Interviewer: How does a small binder hold a helical surface that is greasy and positively charged at once? Oily side chains on the binder could bury the greasy part but do nothing for the charges, while acidic ones could pair with the charges but pay a price if they end up against the oil. The target here is a DUF507 domain-containing protein from Nitrospirota, and the binder is a nanobody. Both are numbered straight along the chains as shown, with no antibody numbering scheme.

Target sequence: MRLAKERVHHMAESVIARLHELGYLEVTGDRKALRDSLEQTMTEELAVEDRLNAEVRRMMQPYERQIEQGQVDYQKMFTMIKQKLVRERGIIL

Starting nanobody sequence: QVQLQESGGGLVQAGGSLRLSCAVSGIAVRSIIMYWYRQAPGKQRELVAIIIDEDDTFYADSAKGRFTISRDNTKNTVYLQMDNLKPEDTAVYYCNAPYRDRDYWGQGTQVTVSS

This is the structural model for those sequences.
Amino acid sequence: MRLAKERVHHMAESVIARLHELGYLEVTGDRKALRDSLEQTMTEELAVEDRLNAEVRRMMQPYERQIEQGQVDYQKMFTMIKQKLVRERGIIL
Amino acid sequence: QVQLQESGGGLVQAGGSLRLSCAVSGIAVRSIIMYWYRQAPGKQRELVAIIIDEDDTFYADSAKGRFTISRDNTKNTVYLQMDNLKPEDTAVYYCNAPYRDRDYWGQGTQVTVSS
């Protein structure tokens, strides 16, 4: 995950508080449950890129020897594979 | 669901050629990255070739200059053209497609190169 759980928790609290302050949100139920639900949603969205990066790293494993020998630029290959997957799968980063 | 099926293996004399095919169903080949591996008896499976896109291919040292990976988006098939075959190329050849959280493999096709 790109962000620590504490930061995502704080962000969810801040969004709810700000929306309530501005009059766009009325919390009539369990405030903790609303906050937990928002935090879970934010965590899932932020994890998309982390899962993609992990997938690309796994695909890079067959190249390990060639990278160590200087025959393949790791960053260039990583970027090329990642961009292909983003394009072909319609991923929003 | 994604399925891979290899074909085109067989017995060939040293110096000869074979073309392997990997028929893909369940997903468009243009949307994935395809690998060819091979495994000789008693040895670890080794990478042979990778196709990321038509102009973005990679070959193991043992395959460079002799093997060519390609794809046909219309037939949804990936190929491995193997030229100037040597007895050390004898192995079961597998196509492989990592996709999302899954790793798809064909059943393999035997290539035997006689001296």

Where on the target does the problem sit?

Designer: On two helical stretches and the turn between them. The target offers M59, P62, Y63, M77, M80 and I81 as greasy or aromatic surface, with V72 in the turn. Threaded among them are the positive charges R58, K76, K84 and R87. Keep in mind that the structures and the binding outcomes we discuss are all calculated by models, and none has been measured in a laboratory.

Interviewer: The first change is F58L, in the binder's CDR2. What does F58 do in the starting design?

Designer: We can't say, because the starting design has no confidently predicted pose, so no contact of F58 can be trusted. With leucine there, the model shows a large predicted gain, and L58 joins the working design. A pose now appears in which L58 rests against the target's V72, K76, M77 and M80. Leucine is greasy and smaller than phenylalanine, so it probably suits this mostly oily pocket better.

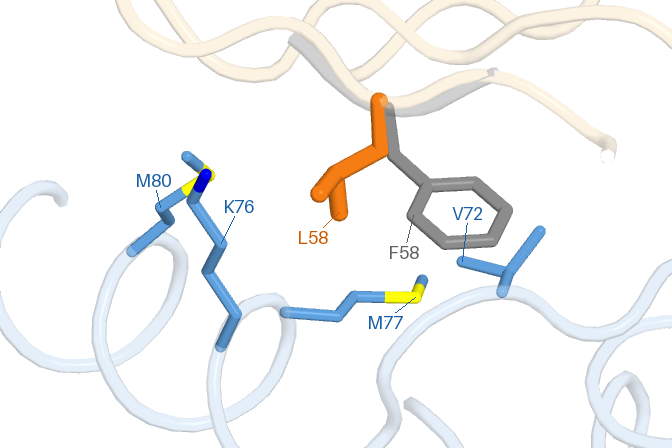
F58L, with the old side chain in gray, the new one in orange and the target's V72, K76, M77 and M80 in blue; the old binder is laid onto the new pose. Each close-up shows one of several predicted models, with close polar atoms joined by dashes; only those that persist from model to model count as bonds in the text.

Interviewer: Stay at that position. L58Y puts an aromatic ring back, this time with a hydroxyl. L58 is touching V72, K76, M77 and M80. What happens?

Designer: A large predicted loss, so leucine stays. The confident pose disappears, and with it any contact we could assign to Y58. Tyrosine, like the original phenylalanine, is bulkier than leucine, and my inference is that a ring is too big here.

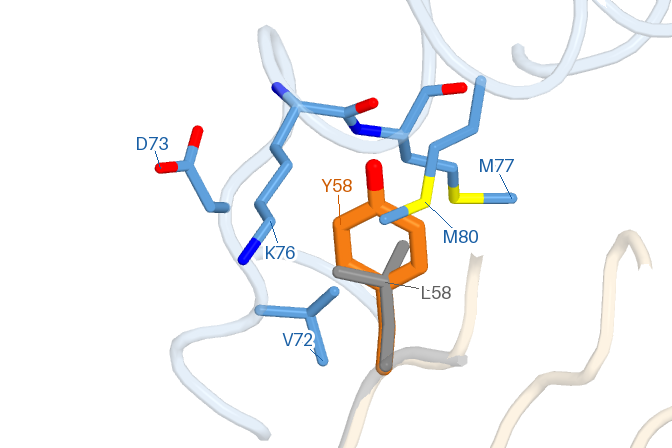
L58Y, with the variant laid onto the earlier design's pose, beside the target's V72, D73, K76, M77 and M80.

Interviewer: One residue along is Y59, also in CDR2. The change is Y59W, a larger aromatic for a smaller one. What is there to lose?

Designer: Very little on paper, since Y59 only grazes the target's V72. Even so, the variant takes a large predicted loss and is not kept. No confident pose remains. So slight a contact doesn't explain so big an effect, and I would leave the cause open.

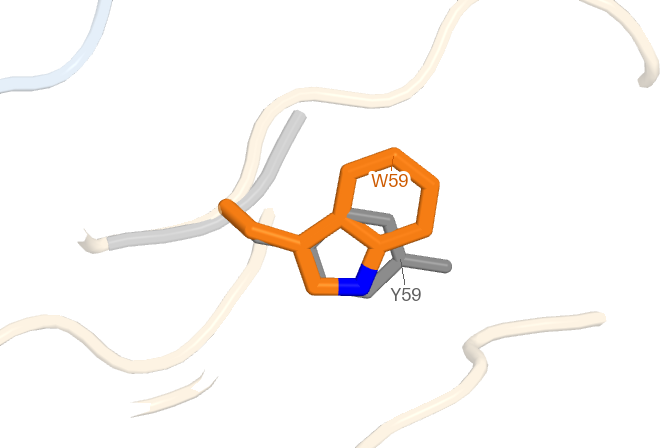
Y59W, with the variant laid onto the earlier design's pose; no target residue is close enough to be drawn.

Interviewer: Now CDR1. I33V trims a greasy side chain by one carbon. What does I33 hold on to?

Designer: It sits against I81 of the target, one greasy side chain on another. The valine variant comes out with a large predicted loss, its pose no longer confident, and the working design keeps I33. Valine is slightly smaller but just as oily, so the contacts give no good reason for a collapse on this scale.

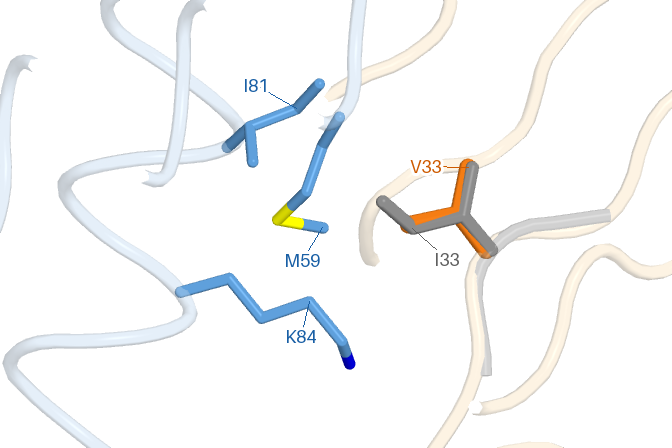
I33V, with the variant laid onto the earlier design's pose, near the target's M59, I81 and K84.

Interviewer: In CDR3, N96V swaps a polar side chain for a greasy one. What is N96 doing?

Designer: It makes a hydrogen bond to the target's Y63. Putting valine there brings a large predicted loss, and the change is dropped. The pose is not confident any more. Valine's side chain cannot hydrogen-bond, so losing that link to Y63 is the likely reason.

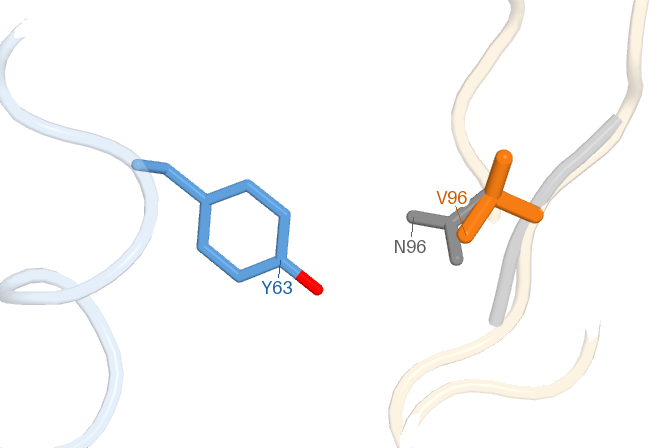
N96V, with the variant laid onto the earlier design's pose, next to the target's Y63.

Interviewer: Further along CDR3 is D103V, an acid replaced by a small greasy residue. What does D103 contribute?

Designer: Just a marginal touch on Y63 of the target. The variant shows a clear predicted gain, so V103 joins L58 in the working design. Yet V103 makes the same marginal touch on Y63 that D103 did. The contacts don't account for the improvement.

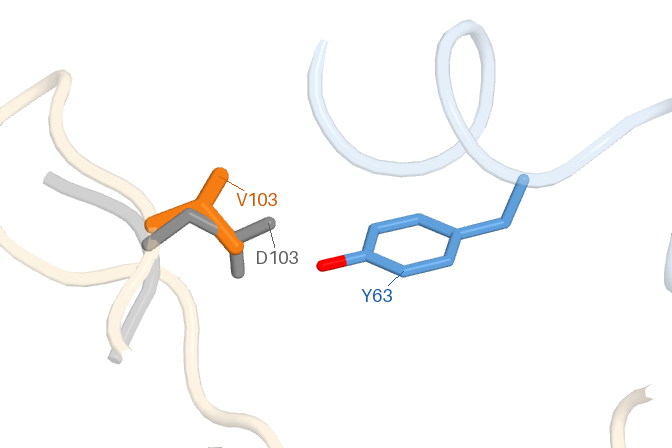
D103V, shown with the target's Y63.

Interviewer: Back to CDR2 and I52M, one greasy side chain for another, longer one. What surrounds I52?

Designer: A good deal of the target. Its side chain lies against M77, M80, I81 and K84, and its backbone hydrogen-bonds to K84. With methionine in its place, the prediction is a large loss and no confident pose, so I52 stays. Both residues are greasy, so oiliness alone isn't enough. Perhaps the longer, unbranched methionine fits the space less well.

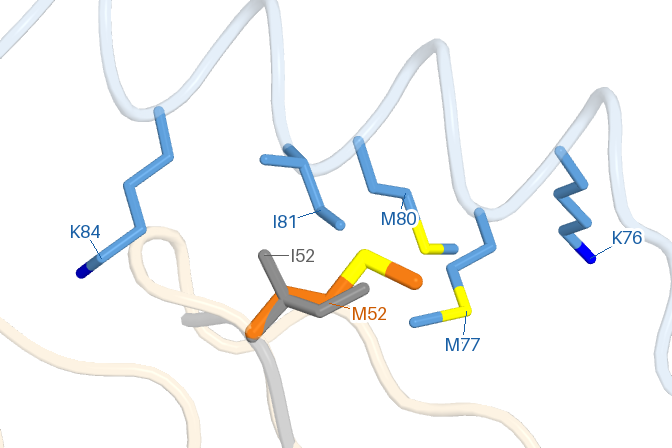
I52M, with the variant laid onto the earlier design's pose, among the target's K76, M77, M80, I81 and K84.

Interviewer: Position 58 again, with L58E. One of L58's neighbors is the target's K76, so could an acid find a partner there?

Designer: It is a fair hope, but V72, M77 and M80 are neighbors too. The variant suffers a large predicted loss, and L58 remains. No confident pose is left, so we cannot tell whether E58 ever meets K76. The probable trouble is a negative charge placed among greasy side chains.

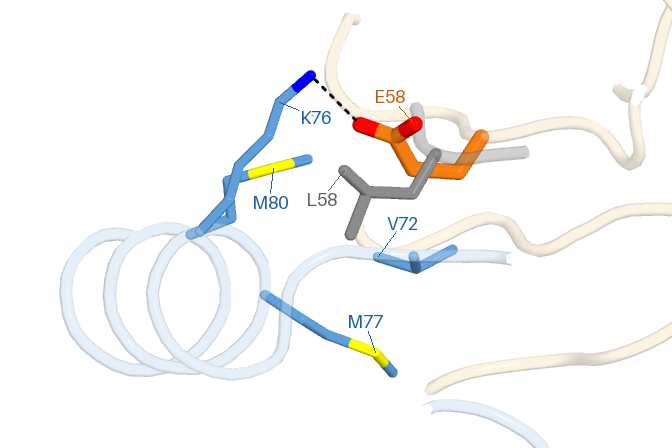
L58E, shown with the target's V72, K76, M77 and M80.

Interviewer: I33V comes up a second time, now in a working design that carries V103 as well as L58. I33 still rests on I81. Does the background matter?

Designer: It seems to. This time there is no predicted change either way, and the working design stays as it is, with I33. V33 sits against I81 just as isoleucine does, which fits two greasy side chains of similar size. The only difference from the earlier test is V103, so the earlier collapse was not a fixed property of valine at 33.

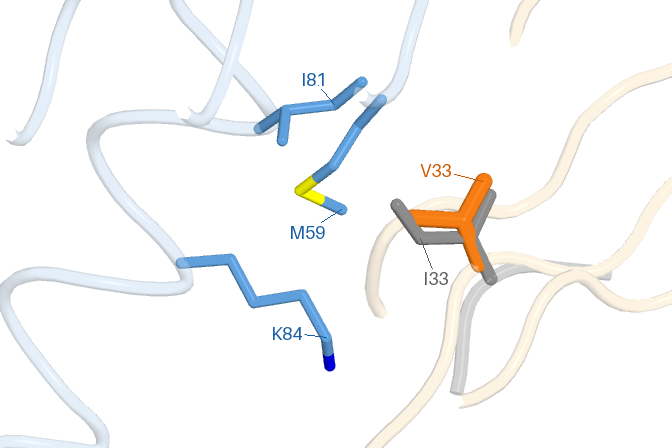
I33V in the design that carries V103, near the target's M59, I81 and K84.

Interviewer: Y59 also returns, as Y59R: an aromatic swapped for a long positive side chain. Y59 still only brushes V72?

Designer: Yes, and the prediction is level with the working design, which keeps its tyrosine. R59 brushes V72 in the same slight way. A side chain with so little contact probably has little influence on binding, although that does not explain the collapse with tryptophan.

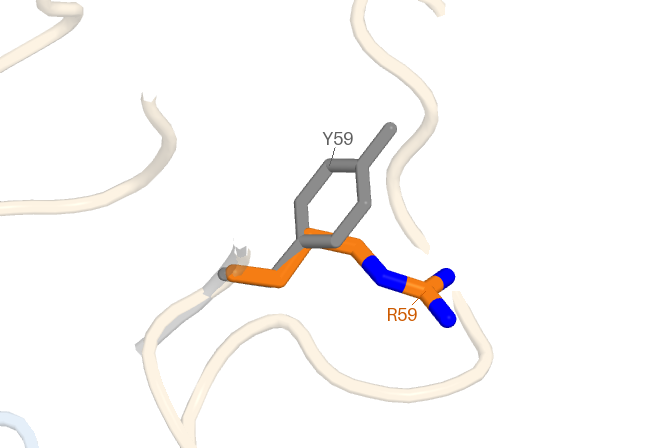
Y59R; no target residue is close enough to be drawn.

Interviewer: A bolder test at 33 is I33Q, which puts a polar side chain where isoleucine meets I81. How does that fare?

Designer: The model sees no real difference, and I33 is retained. Q33 still lies against I81. Glutamine is polar at its tip but has a carbon chain leading up to it, and that stretch may be enough to cover I81.

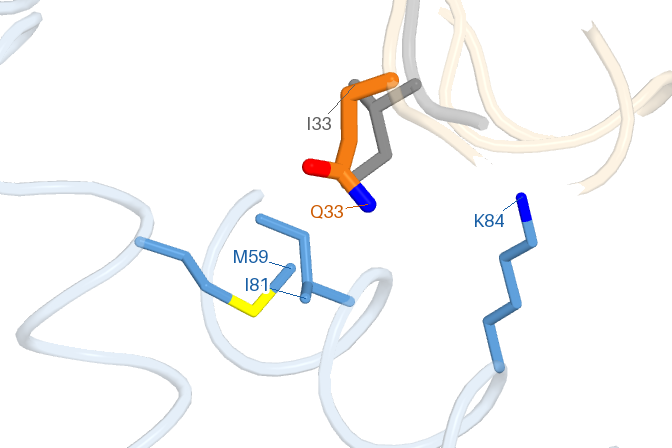
I33Q, near the target's M59, I81 and K84.

Interviewer: Next, I52D. I52 touches M77, M80, I81 and K84, and its backbone bonds to K84. Would an acid be drawn to that lysine?

Designer: If it is, that doesn't rescue the variant, which shows a large predicted loss and is set aside. No confident pose survives, so D52 has no contacts to report. Aspartate is smaller than isoleucine and charged, a poor replacement for a side chain that covers two methionines and an isoleucine.

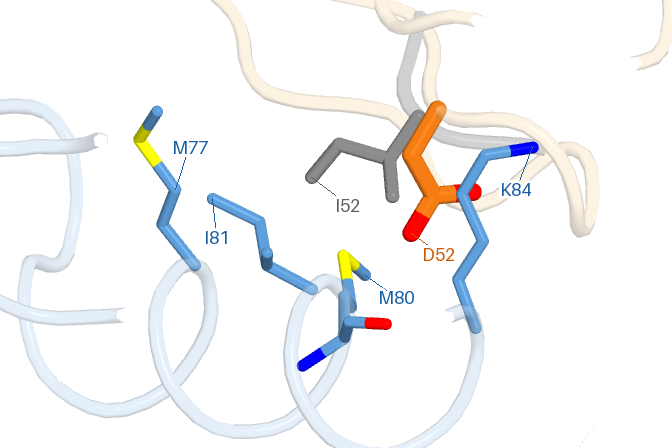
I52D, with the variant laid onto the earlier design's pose, among the target's M77, M80, I81 and K84.

Interviewer: D56G removes an acid from CDR2 altogether. What does D56 hold?

Designer: It forms a salt bridge with the target's R87 and also rests on M80. The glycine variant shows a plain predicted loss, so D56 stays. G56 only skims M80, and the salt bridge is gone. Glycine has no side chain to carry a charge, which is the likeliest cause.

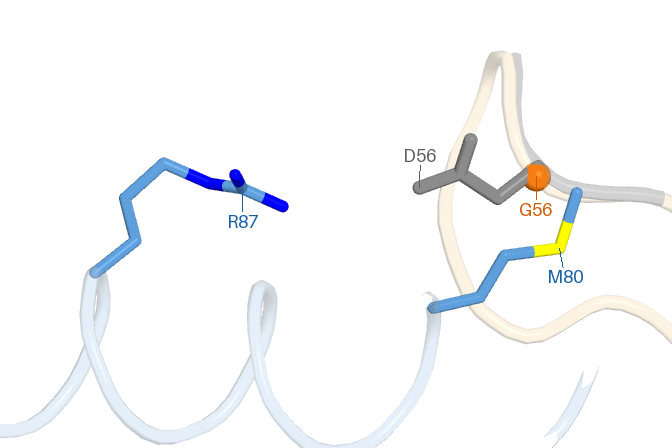
D56G, shown with the target's M80 and R87.

Interviewer: In CDR1, Y35T replaces a large aromatic with a small polar residue. What does Y35 cover?

Designer: Y63 and M77 of the target. Despite the drop in size, the prediction barely moves, and Y35 is kept. T35 loses M77 but stays against Y63 and gains a hydrogen bond to it. Around it, I33 picks up M59 and Y63, and I50 picks up Y63, while Y37 lets go of Y63 and Q66, and L47 lets go of I67. The gains and losses appear to offset each other.

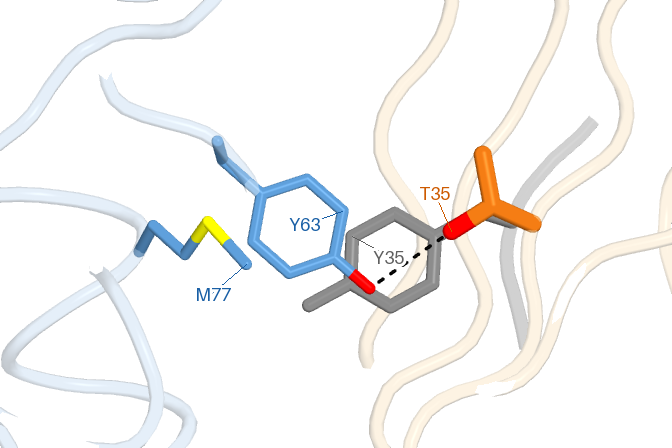
Y35T, shown with the target's Y63 and M77.

Interviewer: P98F is in CDR3, a compact proline becoming a large aromatic. What does P98 touch?

Designer: Only the target's Y63. Phenylalanine brings a clear predicted gain, so F98 joins L58 and V103 in the working design. F98 reaches M59 and P62 as well as Y63, and V103 now settles against P62. A larger greasy side chain can cover more of this oily surface, which is probably what helps.

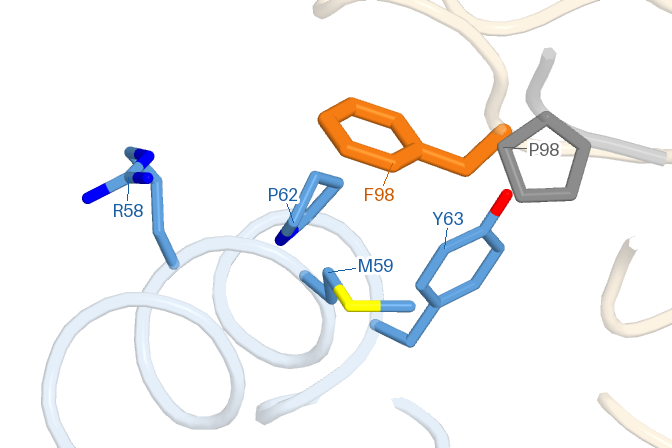
P98F, shown with the target's R58, M59, P62 and Y63.

Interviewer: I52D is tried again, now with F98 in place. The isoleucine's contacts are as before. Does the stronger background absorb the change?

Designer: No, it is again a large predicted loss, and I52 stays. This time there is a pose to inspect, but it has shifted. D52 touches only M80. S31 makes a backbone hydrogen bond to K84 in place of R30, I33 moves onto K84, and Q44 bonds to the target's R65, while Y35 loses both Y63 and M77. The new contacts don't seem to make up for a charged residue where a greasy one is wanted.

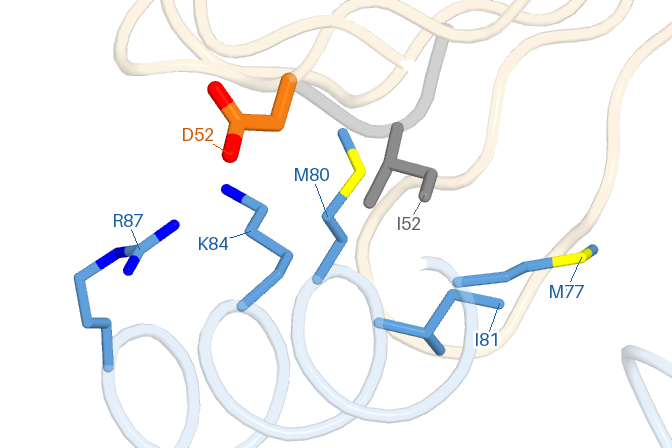
I52D in the design that carries F98, shown with the target's M77, M80, I81, K84 and R87.

Interviewer: Position 35 once more, with Y35V. Valine is about the size of threonine but has no hydroxyl. Y35 is on Y63 and M77, so what changes?

Designer: The variant is predicted to bind less well, a plain loss, and Y35 holds its place. V35 keeps Y63 but not M77, and L47 loses I67. Threonine gave up those same two contacts without a penalty, but it had a hydrogen bond to Y63, which valine's side chain cannot make. That may be the difference, though the threonine test came before F98 was present.

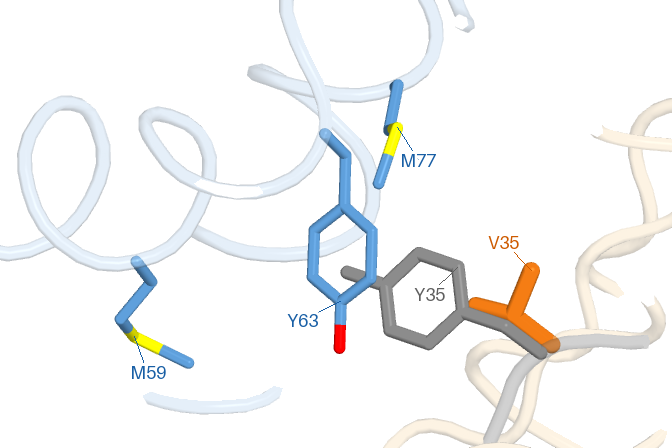
Y35V, shown with the target's M59, Y63 and M77.

Interviewer: And R30E, in CDR1, reverses a charge. R30 is linked to K84, so does the sign matter?

Designer: R30's link is a hydrogen bond from its backbone, not its side chain. The two designs come out about even, and R30 is retained. E30 makes the same backbone bond to K84. Since the side chain isn't making the contact, changing its charge probably matters little.

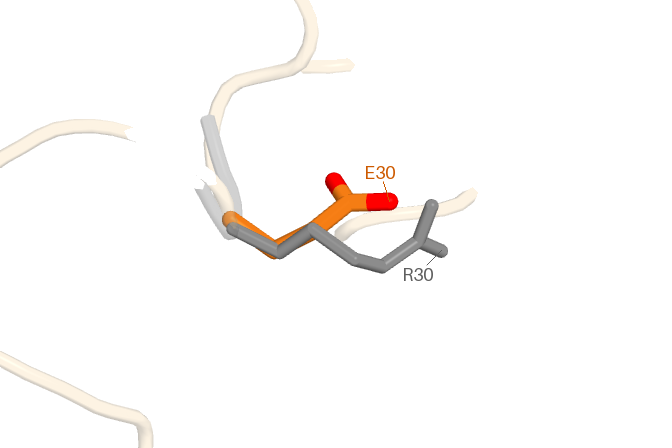
R30E; no target residue is close enough to be drawn.

Interviewer: So which design stands as the best overall?

Designer: The working design with three changes, F58L, D103V and P98F. Against the starting design it is a large predicted gain, and its modelled interface is moderately confident.

Final nanobody sequence: QVQLQESGGGLVQAGGSLRLSCAVSGIAVRSIIMYWYRQAPGKQRELVAIIIDEDDTLYADSAKGRFTISRDNTKNTVYLQMDNLKPEDTAVYYCNAFYRDRVYWGQGTQVTVSS

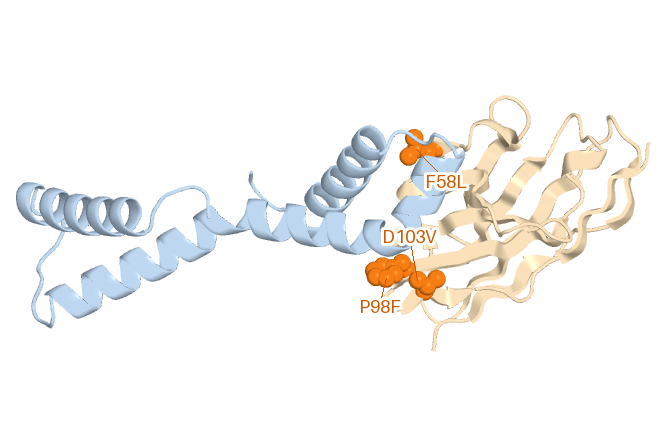
The whole final complex, with the target in pale blue, the binder in pale orange and the side chains that differ from the start as orange spheres.

Interviewer: What, then, does this target want from a binder?

Designer: The predictions favor a greasy center with acids at its edge. In CDR2, position 52 wants isoleucine over M77, M80 and I81; methionine and aspartate both fail there. Position 58 wants leucine, since rings and an acid all do badly. Position 56 wants an acid to pair with R87, and D53 makes a salt bridge to that same arginine in the final model.

CDR3 handles the other helix. Position 98 favors a large aromatic over M59, P62 and Y63, and position 96 favors asparagine, which can hydrogen-bond to Y63. Valine at 103 helps, for reasons the contacts don't fully show.

In CDR1, position 35 seems to want either a tyrosine or a small side chain that can hydrogen-bond to Y63, not a plain greasy one. Position 33 looks tolerant, with the caution that valine failed in one background and passed in another. At 30 the backbone does the work, so the side chain looks free to vary. Position 59 is uncertain: arginine is accepted, tryptophan is not.

What to avoid is a charge placed against the methionines in the hope that a nearby lysine will rescue it. Acids look useful here where they meet R87, not where they displace the greasy core.